Mutating an antibody Fv against a Flavobacteriales helix-turn-helix protein

The target is a helix-turn-helix domain-containing protein from Flavobacteriales.

Target sequence: MMIEFISITERIQYIIDNQYNENQKKFAESIGFSPQVVSNIVSGRKSKPSFDVLNAIISTNDDINARWLLTGKGEILKQEQPKQEVANIDYKEKYYKALEKNTELHERIDALQQKLLDSASNMEDNMNRSVG

Starting Fv: VH: EVQLVQSGAEVKKPGASVKVSCKASGYKSKLLPIHWVRQAPGQGLEWIGGISPRYGEAFYRRKFQGRVTMTADTSTSTVYMELSSLRSEDTAVYYCARVAPVGNAFDYWGQGTLVTVSS VL: DVQVTQSPSSLSASVGDRVTITCRSSESIDEDDPGNFLSWYLHKPGKAPQLLIYEISTRASGVPDRFSGSGSGTDFTLTISSLQPEDFATYYCQQTTEDGMTFGQGTKVEIK

Every structure and every effect on binding described here comes from computation, not measurement.

The first mutant, H:Ser52Arg in CDR-H2, scores level with its parent, the best design so far. (H: and L: mark the antibody's heavy and light chains, each numbered sequentially; target residues have no prefix.) The serine hydrogen-bonds to Glu10 on a target helix. Arginine packs against that glutamate, forms a salt bridge with it and reaches the backbone of Glu4. The cost of ordering and desolvating a long, charged side chain may cancel these gains, and serine is kept.

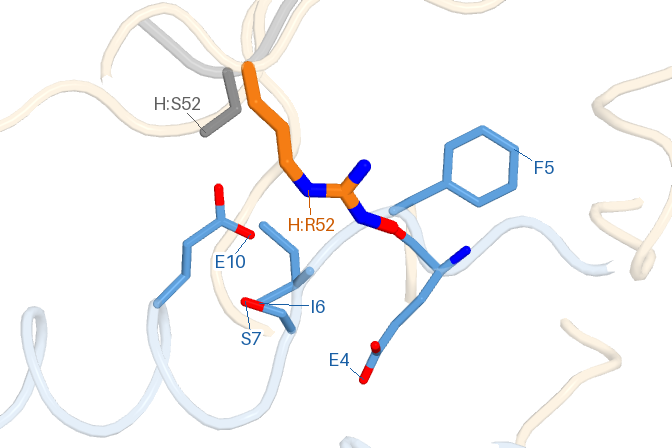
H:Ser52Arg near Glu4 and Glu10, with the old side chain in gray, the new one in orange and target residues in blue. Each close-up shows one of several predicted models, with close polar atoms joined by dashes; the text counts only contacts that most of the models share.

H:Pro101Trp, in CDR-H3, is predicted to impair binding. Proline lies against Tyr14 and Ile76 while its backbone hydrogen-bonds to Trp68. Tryptophan keeps all three partners and adds Ile6 and Glu10, but H:Leu32 loses contact with Tyr14. The large ring may crowd its neighbors, and the loop may miss the rigidity of proline.

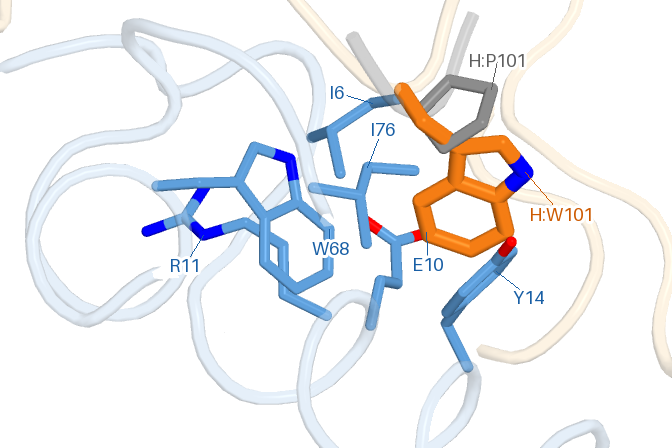
H:Pro101Trp among Ile6, Glu10, Tyr14, Trp68 and Ile76.

For L:Asp32Trp, in CDR-L1, the predicted effect is negative. Aspartate makes salt bridges with Arg67 and Lys94. Tryptophan instead spreads across these two residues and Thr71, Ile89 and Tyr91, while L:Glu31 takes over the bridge to Arg67 and gives up its backbone hydrogen bond to Lys73. This basic patch appears to suit a small acid better than a broad aromatic surface.

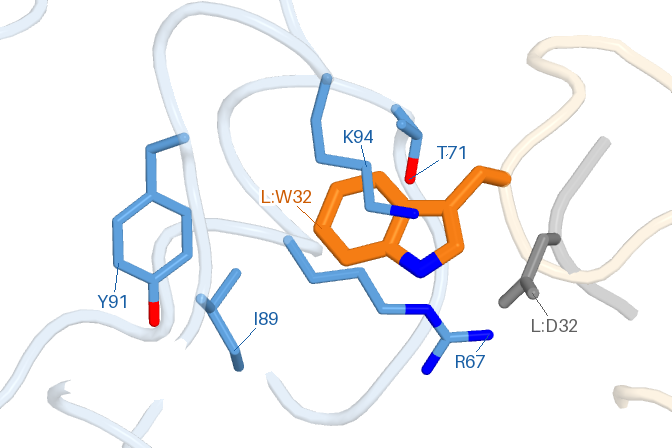
L:Asp32Trp with Arg67, Thr71, Ile89, Tyr91 and Lys94.

The CDR-H1 mutant H:Ser29Phe scores far below the parent. The serine has no consistent contact with the target, and the mutant complex cannot be modelled reliably, so contacts offer no explanation. A phenyl ring might distort the loop, but that is conjecture.

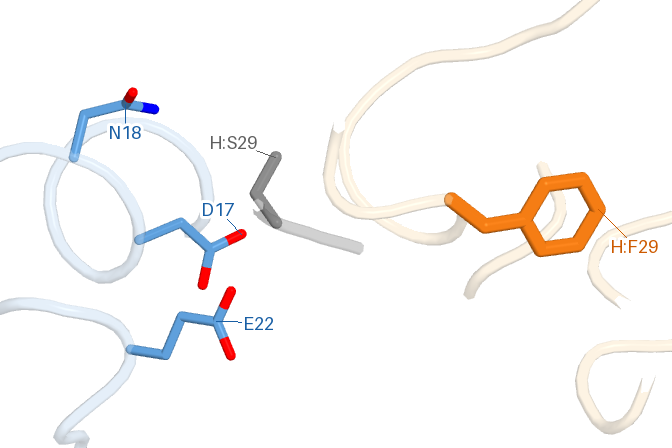
H:Ser29Phe superimposed on the parent's pose, near Asp17, Asn18 and Glu22.

H:Leu32Arg, in the same loop, is expected to be a weaker binder. Both side chains rest against Tyr14, and the only other change is an added contact between H:Glu57 and Lys46. No lost contact accounts for the result, though a compact, nonpolar leucine is plausibly a better partner for this ring than a charged group that needs water.

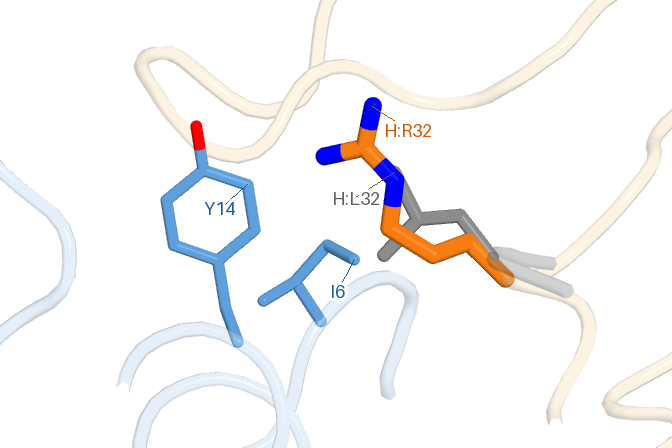
H:Leu32Arg beside Ile6 and Tyr14.

In CDR-H3, H:Asn104Pro has a negative predicted effect. Proline meets Phe5 just as asparagine does, and new contacts appear, including one from H:Phe106 to Phe5. However, H:Val99 parts from Ile6 and L:Asp32 loses its salt bridge to Arg67. Asparagine may support a loop shape that its replacement cannot reproduce.

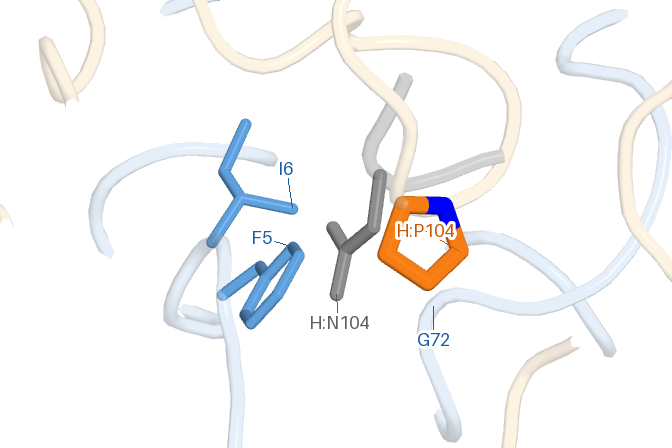
H:Asn104Pro with Phe5, Ile6 and Gly72.

H:Asn104Arg also scores below the parent. The contact with Phe5 again survives, and CDR-H1 gains contacts with Tyr14, Asn18 and Asn21. In exchange, the light chain loses the salt bridge from L:Asp32 to Lys94 and the packing of L:Glu98 against Met2. Touching Phe5 thus seems insufficient, and the fit of this residue among the surrounding loops probably matters too.

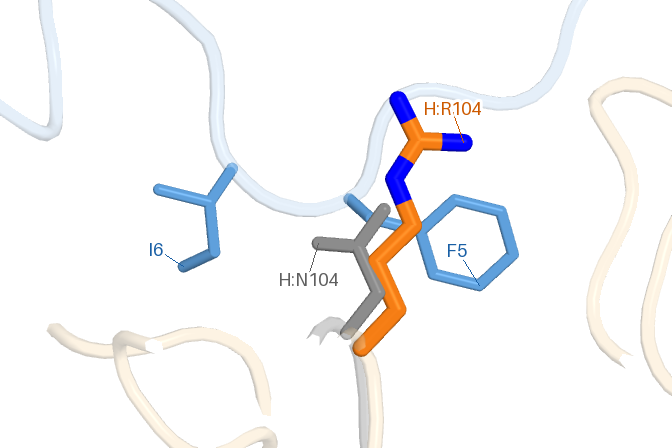
H:Asn104Arg next to Phe5 and Ile6.

L:Gly100Ser, in CDR-L3, leaves predicted binding essentially unchanged. Glycine only grazes Ile3 and Phe5, and serine only grazes Ile3, although framework residue H:Trp47 now reaches Ile3 as well. There seems to be room for a small side chain but little for it to do, so the parent retains glycine.

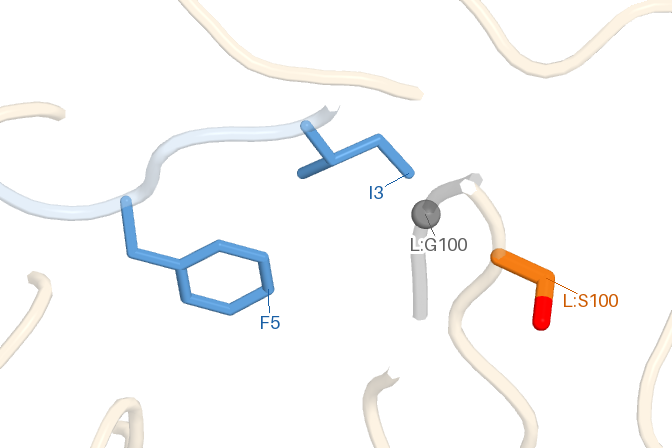
L:Gly100Ser alongside Ile3 and Phe5.

H:Pro101Phe is expected to bind more weakly than the parent. Phenylalanine preserves the contact with Tyr14 and the backbone hydrogen bond to Trp68, but trades Ile76 for Ile6. As with tryptophan, H:Leu32 separates from Tyr14, which again suggests crowding. The contact of H:Val99 with Phe5 and the bridge from L:Asp32 to Arg67 also disappear.

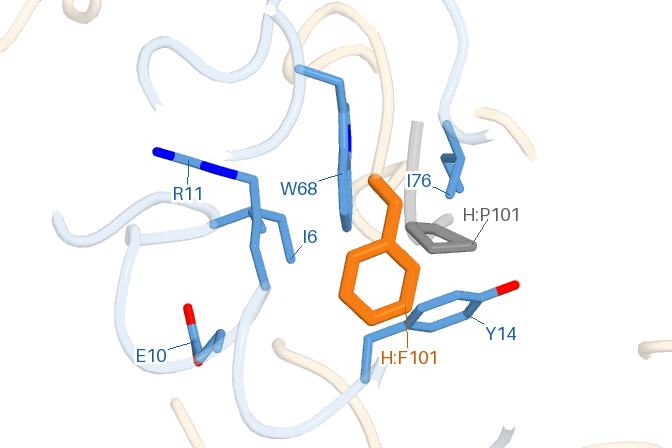
H:Pro101Phe among Ile6, Tyr14, Trp68 and Ile76.

The predicted effect of L:Glu55Gln, in CDR-L2, is neutral. Glutamine, like glutamate, lies along Lys73 and hydrogen-bonds to the backbone of Gly74. Despite the nearby lysine, shape and hydrogen bonding appear to count for more than charge here. The mutation is not adopted, and the parent is still the starting Fv.

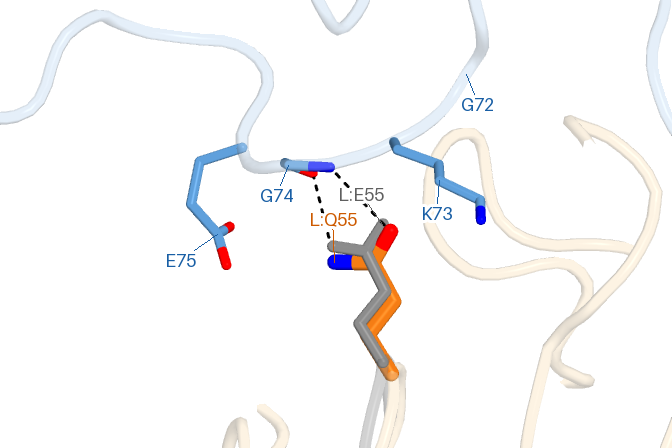
L:Glu55Gln beside the target loop from Gly72 to Glu75.

H:Tyr55Pro, in CDR-H2, is predicted to improve binding and becomes the new parent. Tyrosine covers Glu10, Val42 and Ser43 and hydrogen-bonds to the backbone of Val42, whereas proline simply rests on Gly44. Elsewhere, H:Lys28 gains a hydrogen bond to Asn21 and a contact with Glu22, and H:Ser29 meets Tyr14. The bridge from L:Asp32 to Arg67 and the packing of L:Glu55 against Lys73 are lost. Proline may stabilize the CDR-H2 turn, or its smaller size may let the heavy chain settle more favorably against the target.

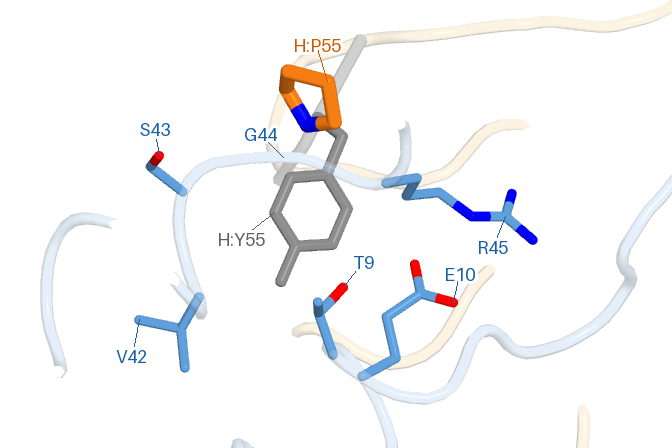
H:Tyr55Pro with Glu10, Val42, Ser43 and Gly44.

Repeated on this new parent, H:Pro101Phe has a strongly negative predicted effect. The ring contacts Ile6, Tyr14 and Trp68, and the backbone hydrogen bond persists, but Ile76 is again released. CDR-H1 loses the hydrogen bond from H:Lys28 to Asn21 and the contacts of H:Ser29 with Tyr14 and Asn18. Each aromatic replacement of H:Pro101 costs CDR-H1 a contact with Tyr14, suggesting that the two loops compete for space there.

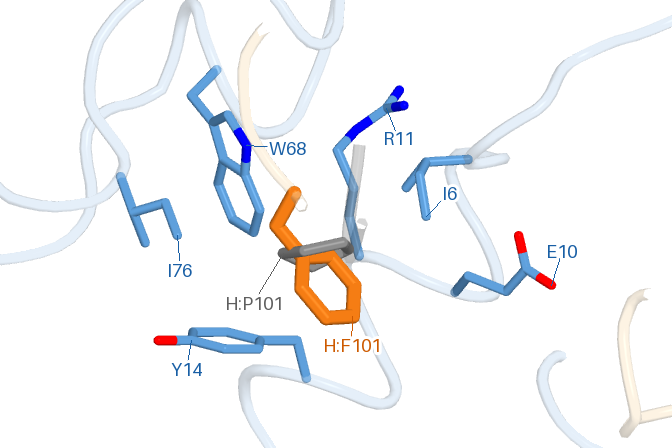
H:Pro101Phe in the H:Tyr55Pro background, with Ile6, Tyr14, Trp68 and Ile76.

H:Leu32His is expected to be a much weaker binder. In the current parent, leucine spans Ile6 and Tyr14, while histidine reaches only Tyr14. H:Ser29 shifts from Tyr14 and Asn18 to Asp17, and H:Lys28 leaves Glu22. A restored bridge from L:Asp32 to Arg67 does not compensate. Together with the arginine mutant, this points to a site that prefers a nonpolar side chain.

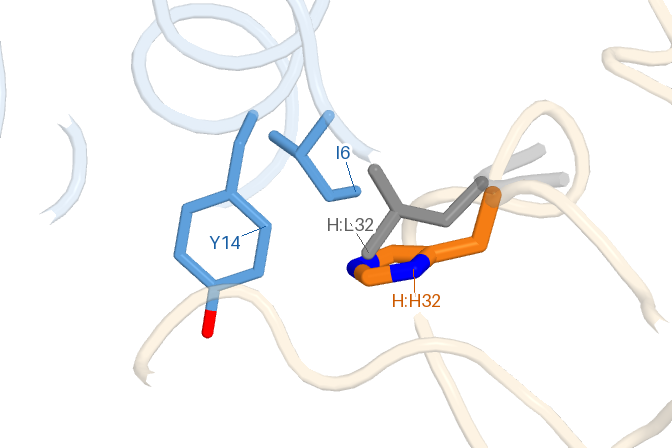
H:Leu32His beside Ile6 and Tyr14.

H:Asn104Tyr is predicted to impair binding severely. Tyrosine keeps the contact with Phe5, extends to Gly72 and Lys73, and hydrogen-bonds to the backbone of Thr71. Meanwhile, L:Asn36 loses its backbone hydrogen bond to Lys73. The ring may be intruding on a stretch of the target that CDR-L1 already holds well.

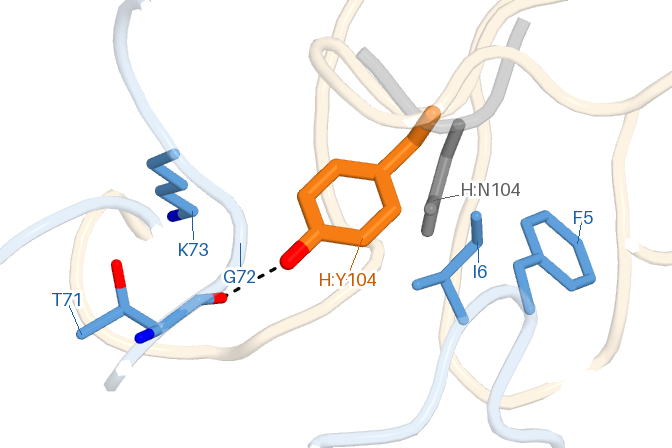
H:Asn104Tyr with Phe5, Thr71, Gly72 and Lys73.

L:Glu98Pro, in CDR-L3, scores above the parent and is retained. Proline makes the same contacts as glutamate, lying against Met2 and sharing a backbone-to-backbone hydrogen bond with Ile3. Elsewhere, L:Glu55 regains its contact with Lys73. The local contacts do not explain the gain, but proline may hold the backbone in a shape ready to pair with the target's N-terminal segment.

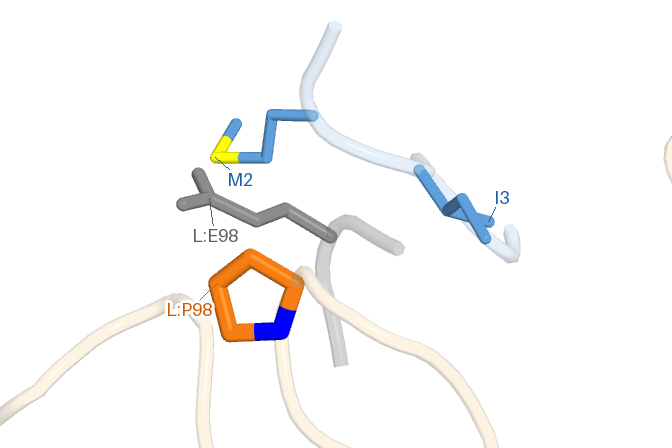
L:Glu98Pro next to Met2 and Ile3.

The best design overall is the double mutant H:Tyr55Pro/L:Glu98Pro. It scores far above the starting Fv, and its interface is modelled with moderate confidence.

Final Fv: VH: EVQLVQSGAEVKKPGASVKVSCKASGYKSKLLPIHWVRQAPGQGLEWIGGISPRPGEAFYRRKFQGRVTMTADTSTSTVYMELSSLRSEDTAVYYCARVAPVGNAFDYWGQGTLVTVSS VL: DVQVTQSPSSLSASVGDRVTITCRSSESIDEDDPGNFLSWYLHKPGKAPQLLIYEISTRASGVPDRFSGSGSGTDFTLTISSLQPEDFATYYCQQTTPDGMTFGQGTKVEIK

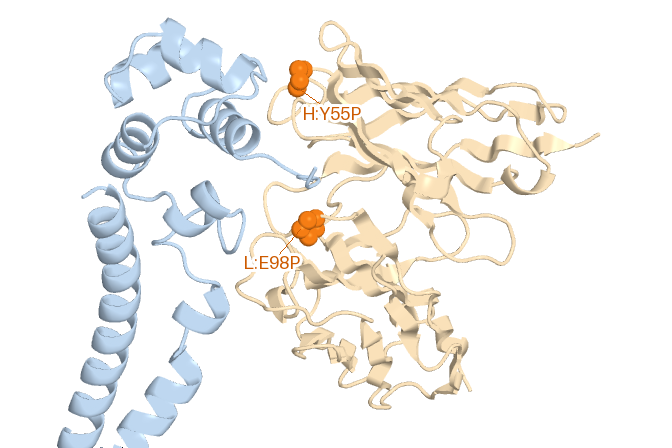
The final complex, with the target in pale blue, the Fv in pale orange and the side chains introduced by H:Tyr55Pro/L:Glu98Pro as orange spheres.

Against this target, the predictions favor a binder that covers Phe5, Ile6, Tyr14 and Ile76 without crowding them. H:His35, H:Trp47, H:Phe59, H:Asn104, L:Thr96 and L:Met101 surround Phe5, while H:Leu32, H:Val99, H:Pro101 and H:Val102 cover the rest. Where this core is tested, the preferred side chains are modest in size: nonpolar H:Leu32, rigid H:Pro101 and small, polar H:Asn104.

Polar contacts border the core. In the modelled complex, H:Lys28, H:Ser29, H:Ser52 and H:Arg54 hydrogen-bond along the stretch from Glu10 to Asn21. The CDR-L1 backbone holds Lys73, and the acidic L:Asp32 pairs with Arg67. There is some latitude, since H:Ser52 can be arginine, L:Glu55 glutamine and L:Gly100 serine with little predicted change. The predicted gains come from H:Pro55 and L:Pro98, possibly through loop shape, although proline is disfavored in place of H:Asn104.

The predictions argue against aromatic rings in place of H:Pro101, H:Asn104, L:Asp32 and, with less structural evidence, H:Ser29. They also disfavor arginine or histidine in place of H:Leu32, and arginine in place of H:Asn104. Several of these side chains touch more of the target yet score below their parent, so the favored residue is one that fits its own site and suits the loops around it.